# Fitting a helical minibinder to shikimate kinase

How can a small helical protein grip a surface that mixes oily side chains, charges of both signs and exposed backbone? That is the problem posed by this site on shikimate kinase from Actinomycetes. Burying nonpolar surface can pay, but a polar group that gives up its water needs a new partner.

The target sequence is: MTVNRKRIKSRPAAVLIGFMGAGKSTVGKLVAELLGVDFVDADEEIVRVVGRSIPEIFAEDGAPAFRDIERRVVLDLLTRGGVVSLGGGAVMTTAIADALAEHRVVYLSIDPAEGYARAQGSDRPLLAGEDPETRYRELLNERHDTYAGLATVAVDAGAGSAEQVADAVVAALADYLIPERNFP

The 91-residue starting binder is: MTVEEIVALFFEEYEDEVREAKKEAGGNELIYLMKLAVLFRKYLDENPDDEPEEEYDTIREFLDYAISSDNVVEFLSGFLFSSPEIKKKYA

All structures and binding effects here are computed predictions, with no experimental measurements behind them. Each variant is compared with the parent sequence, meaning the best design up to that point.

## 1. Position 30

Q: What does L30F do in the binder's second helix?

A: It ranks better and is carried forward. Leucine lies against target A119 and Q120; phenylalanine keeps both and also reaches M20 and Y116. The broader ring probably covers nonpolar surface that leucine leaves open.

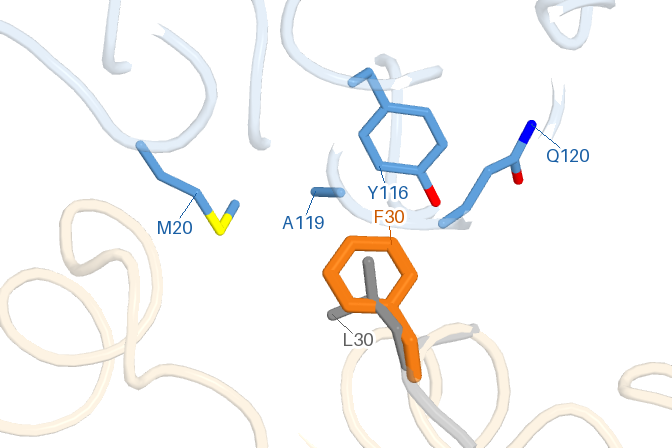
L30F beside target M20, Y116, A119 and Q120, with the old side chain gray, the new one orange and target residues blue. Only one of the repeated predictions is pictured each time, with dashes for its possible hydrogen bonds; only those that persist from model to model count as bonds in the text.

## 2. Position 78

Q: How does G78Y fare in the fourth helix?

A: It ranks about level, so glycine stays. Glycine only grazes target P55, whereas tyrosine rests on P55 and E56 and hydrogen-bonds to E56. Added contact does not guarantee a predicted gain, perhaps because the new bond merely replaces one to water.

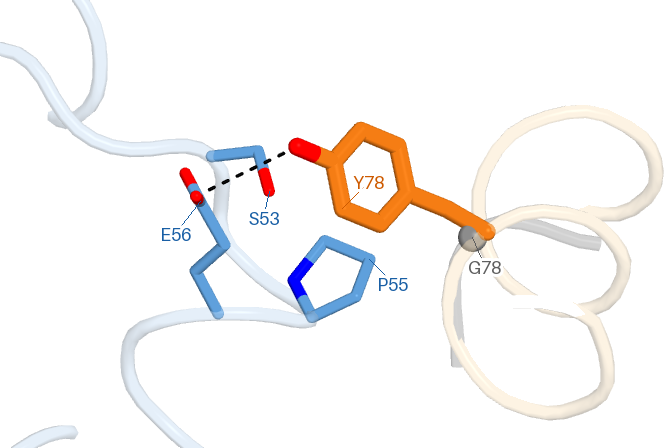
G78Y with target S53, P55 and E56.

## 3. Positions 34 and 67

Q: What follows from M34I/I67V, in the second and third helices?

A: The variant scores far below the parent sequence. Binder M34 ordinarily touches target P132, and binder I67 touches target L139, but now the complex cannot be placed reliably. Both replacements are shorter and may fall short of their partners, though either could be responsible.

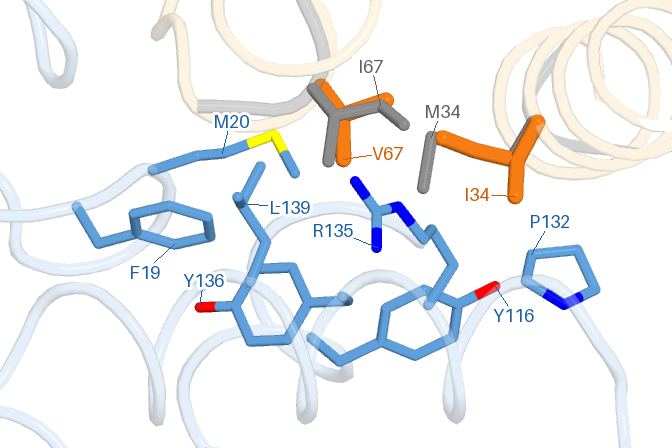
M34I/I67V laid onto the earlier pose, with target residues including P132 and L139.

## 4. Positions 31, 41 and 53

Q: Where does I31V/R41A/E53K stand?

A: It is superior by the score, and all three changes are kept. Binder V31 settles against target Q120, which isoleucine only brushes in the parent sequence. Binder R41 sits near target R135, and alanine removes that pairing of positive charges. Binder position 53 has no lasting target contact in either form. Less repulsion and a closer fit are both plausible causes, but neither is tested alone.

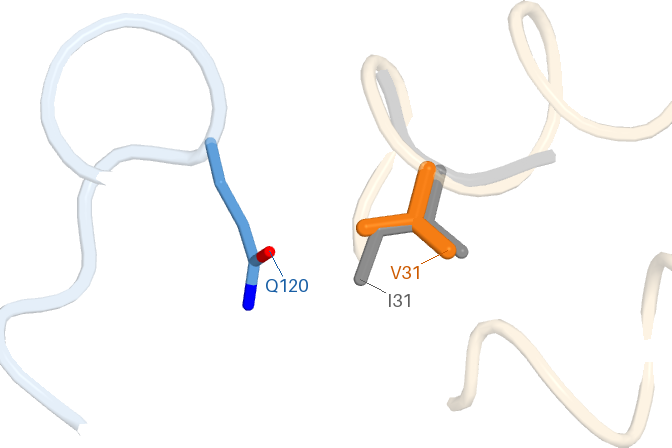
I31V with target Q120.

## 5. Positions 3, 30 and 31

Q: What happens with V3P/F30L/V31I, in the first two helices?

A: This combination ranks far worse. Binder L30 retains only target A119, giving up M20, Y116 and Q120. Binder P3 and I31 still meet target A59 and Q120, respectively. Losing the ring fits the lesson of the first variant, although proline may also disturb the start of its helix.

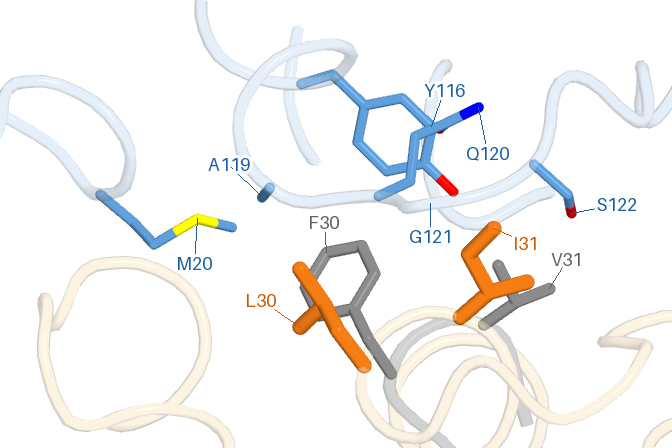
F30L/V31I with target residues including M20, Y116, A119 and Q120.

## 6. Positions 62, 74 and 79

Q: How does F62W/E74L/F79Y compare, in the third and fourth helices?

A: By the score it is far inferior. Binder W62 adds target I54 to the existing contacts with P55 and F58, while binder Y79 adds target F58 to P55 and A59. Binder position 74 skims target P55 before and after. These contacts do not explain the decline; crowding or an awkwardly buried polar group is only a possibility.

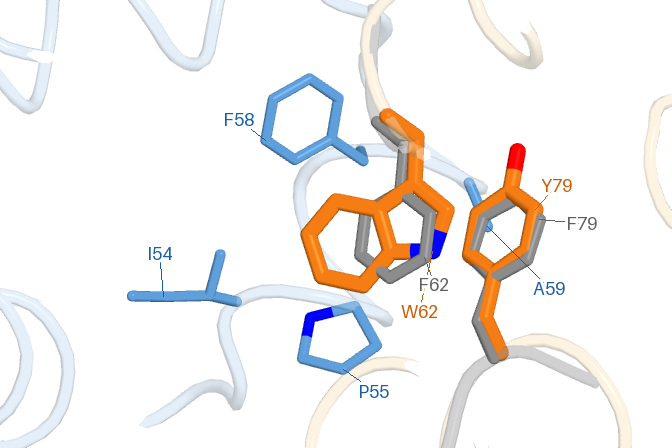
F62W/F79Y with target I54, P55, F58 and A59.

## 7. Positions 70 and 75

Q: What comes of D70F/F75K, in the fourth helix and the loop before it?

A: It scores well below the parent sequence, a large drop. Binder D70 hydrogen-bonds to the backbone of target G21 and forms a salt bridge with K24; phenylalanine simply leans on S25. Binder K75 gains a salt bridge to target D43 but loses the ring's packing against D43, I54 and P55. One new charge pair apparently cannot cover the combined losses.

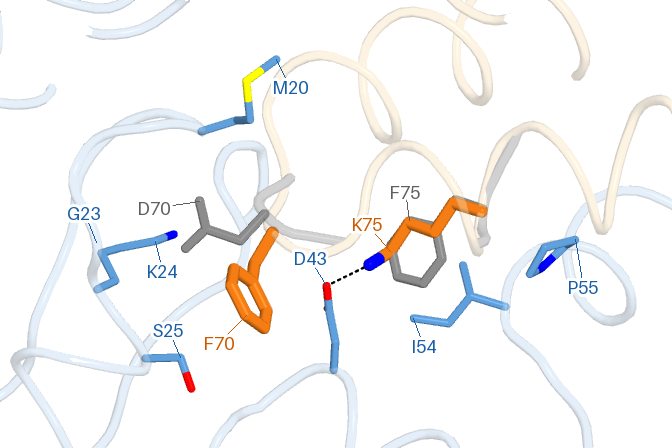
D70F/F75K with target residues including K24, S25, D43, I54 and P55.

## 8. Positions 68 and 70

Q: And S68D/D70L, around the end of the third helix?

A: The pair ranks far worse, and no dependable binding arrangement emerges. Binder S68 normally nestles against target F19 and G88, hydrogen-bonds to R143, and makes a backbone-to-backbone hydrogen bond with M20. Aspartate may be too large or too costly to bury there, while leucine cannot reproduce the polar bonds of binder D70. Their effects cannot be separated.

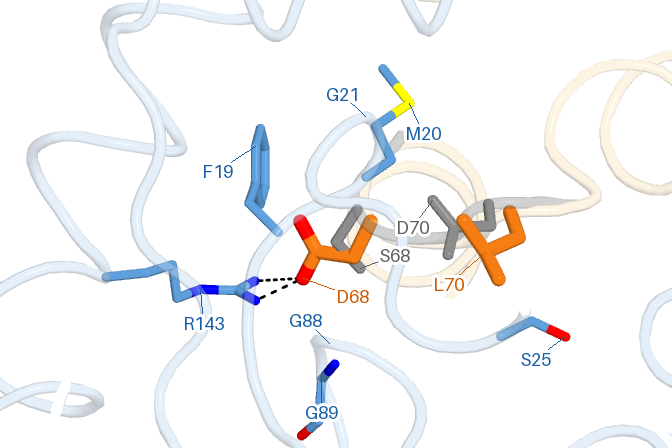
S68D/D70L with target residues including F19, M20, G21, G88 and R143.

## 9. Position 62

Q: What does F62K do in the third helix?

A: The score puts it far below the parent sequence. The binder's phenylalanine lies against target P55 and F58, and with lysine the model finds no convincing placement. A flexible, charged side chain is probably a poor partner for those two nonpolar rings.

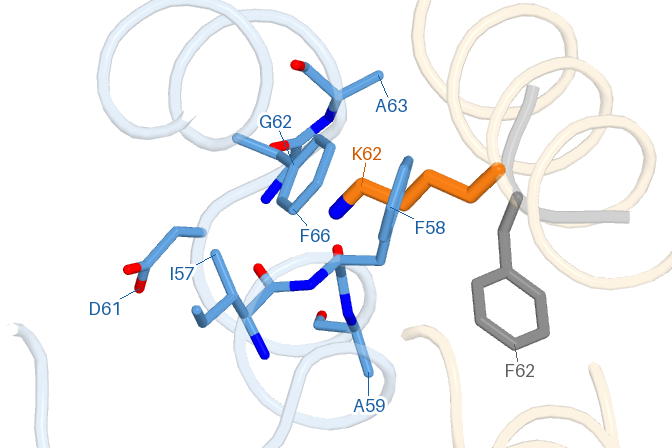
F62K laid onto the earlier pose, with target residues including F58, A59 and F66.

## 10. Position 28

Q: How does N28I fare, in the loop before the second helix?

A: It is far inferior by the score. Binder N28 hydrogen-bonds to the backbone of target Q120; with isoleucine, the whole docking becomes uncertain. A hydrocarbon side chain cannot stand in for an amide's hydrogen bonding, and its branching may also strain the loop.

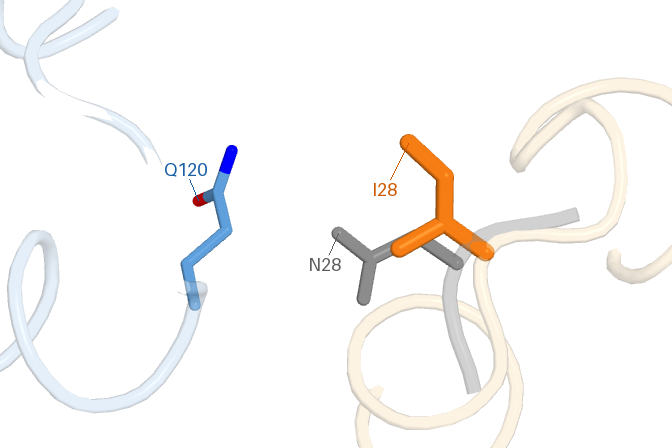
N28I laid onto the earlier pose, with target Q120.

## 11. Position 70

Q: Where does the loop change D70T rank?

A: Far worse than the parent sequence. Threonine keeps no consistent target contact, so the links to target G21 and K24 vanish. The binder shifts, and its N28 loses the bond to target Q120. This single change suggests that the aspartate helps hold the entire binder in place.

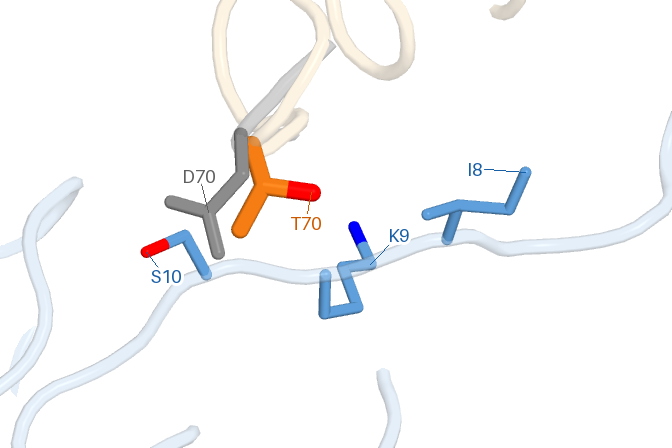
D70T with the old binder laid onto the new pose, beside target I8, K9 and S10.

## 12. Position 70

Q: What about D70Q?

A: It scores below the parent sequence, a plain loss but smaller than threonine's. Glutamine rests against target K24 and S25 and hydrogen-bonds to their backbone, replacing aspartate's bond to G21 and salt bridge with K24. This is the glycine-rich loop that kinases use to hold phosphate, so it plausibly prefers a negative charge, with a neutral amide as a partial substitute.

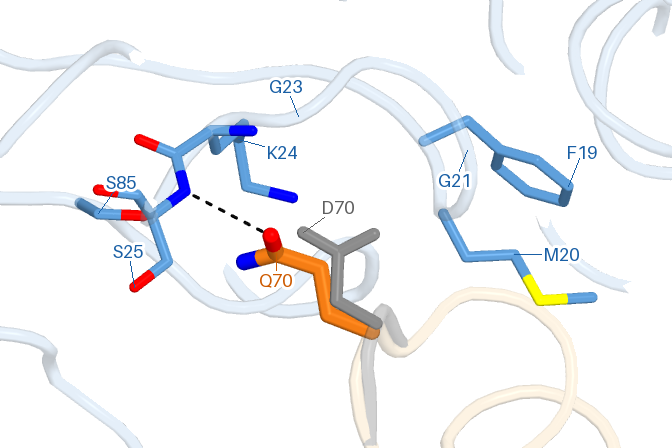
D70Q with target residues including G21, G23, K24 and S25.

## 13. Positions 30 and 31

Q: How does F30A/V31I turn out in the second helix?

A: The variant ranks worse. Binder A30 reaches only target Q120, while binder I31 touches Q120 and L126. Binder M34 picks up target Y116 and binder I67 picks up target R135, which may partly offset the missing ring. The loss is milder than with V3P/F30L/V31I, so size at position 30 cannot be the whole explanation.

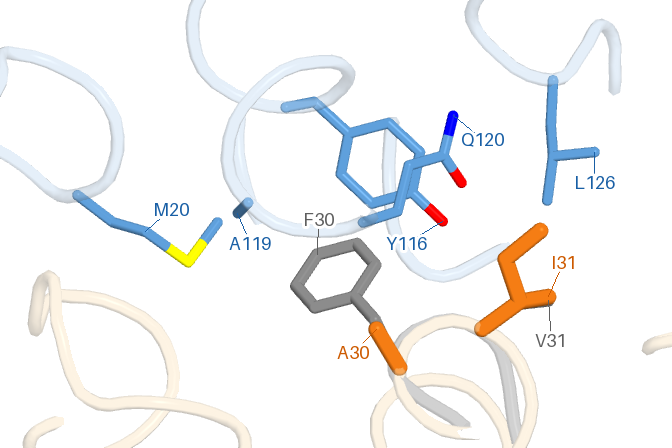
F30A/V31I with target M20, Y116, A119, Q120 and L126.

## 14. Positions 30 and 35

Q: What is the result of F30D/K35R, in the same helix?

A: It proves far inferior by the score. Binder D30 keeps only target Q120, and binder R35 meets target P132 just as lysine does. Binder N28 and V31 lose target Q120, and binder D64 loses target L139, although binder I67 gains target M20. Placing a charge by a largely nonpolar patch is the likelier cause, but it is not isolated.

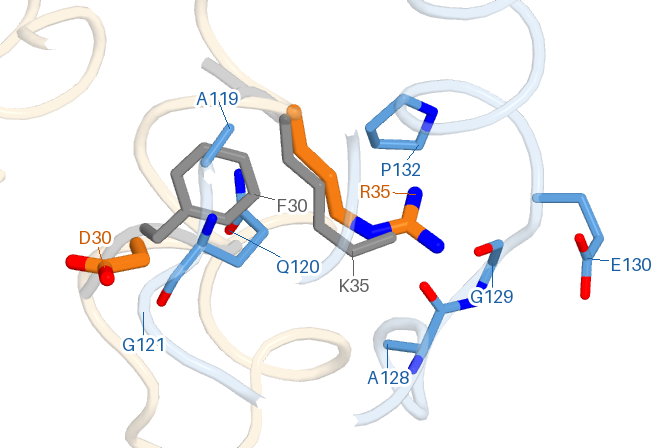
F30D/K35R with target residues including A119, Q120 and P132.

## 15. Positions 4 and 71

Q: How does E4L/N71K do, in the first helix and the loop before the fourth?

A: It scores above the parent sequence and replaces it. Binder E4 has no regular partner, whereas leucine packs against target A59. Binder N71 hardly reaches target D43, whereas lysine forms a salt bridge with target D41 and lies along E44. Each change matches its surroundings, one nonpolar and one acidic, and either or both may supply the gain.

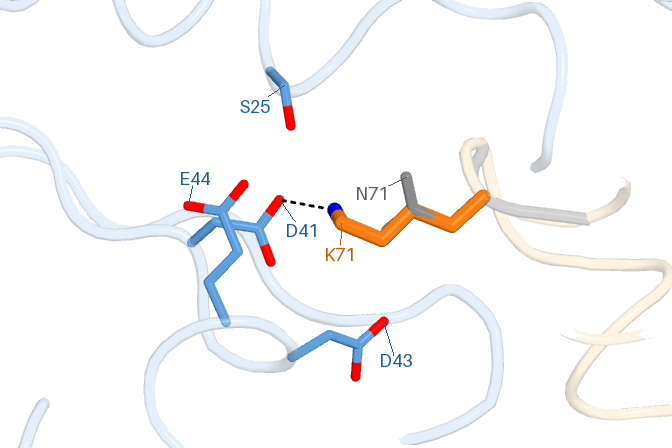
N71K with target S25, D41, D43 and E44.

## 16. Positions 30, 72 and 79

Q: What does F30Y/V72M/F79L do, across the second and fourth helices?

A: It ranks far worse, so the parent sequence stands. The binder moves: its Y30 leaves the patch around target M20 and Y116 for A171 and A174, hydrogen-bonding to R181. Binder position 72 loses target M20, and position 79 loses target P55 and A59. Binder N28 and V31 also part from target Q120, and binder V38 from target P132. Even conservative changes can together displace a modelled binder, though the trigger here is unresolved.

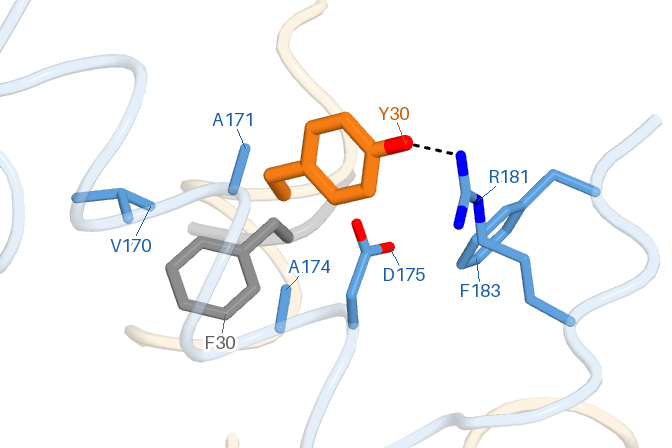
F30Y with the old binder laid onto the new pose, beside target residues including A171, A174 and R181.

## What this target wants

The best design overall is variant 15, carrying E4L/L30F/I31V/R41A/E53K/N71K. It ranks far better than the start, and its interface is predicted with confidence.

Its sequence is: MTVLEIVALFFEEYEDEVREAKKEAGGNEFVYLMKLAVLFAKYLDENPDDEPKEEYDTIREFLDYAISSDKVVEFLSGFLFSSPEIKKKYA

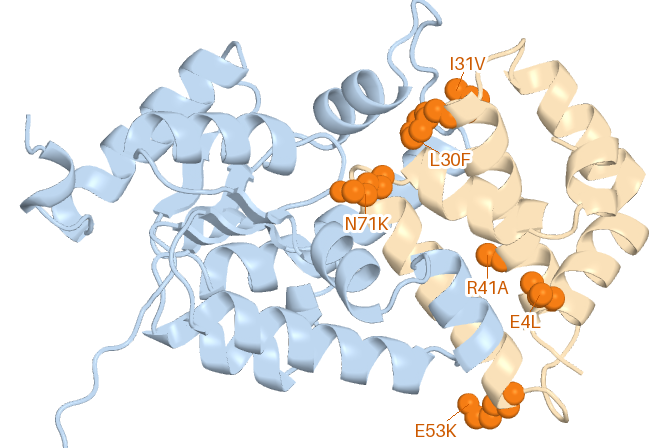
The final complex, with the target pale blue, the binder pale orange and side chains that differ from the start as orange spheres.

The predictions favor phenylalanine at binder position 30, spanning target M20, Y116, A119 and Q120, and at 62, against target P55 and F58. Binder F75 and F79 extend the packing around target P55, while M34 and I67 meet target P132 and L139; these four are changed only in combinations.

Among polar residues, the predictions favor binder D70 at the target's G21–K24 loop and binder N28 at the backbone of target Q120, with a small S68 probably suiting the space by target F19 and G88. Binder Y65 contacts target D43 and F58, and binder E61 and D64 pair with target R67 and R135, but those three go untested.

Results from combined changes also favor leucine at binder position 4, valine at 31, lysine at 71 facing target D41, and no positive charge at 41 near target R135. The predictions argue against putting charges in place of the interface rings, neutralizing position 70, removing the amide at 28, or assuming that a bigger side chain with more contacts makes a better design.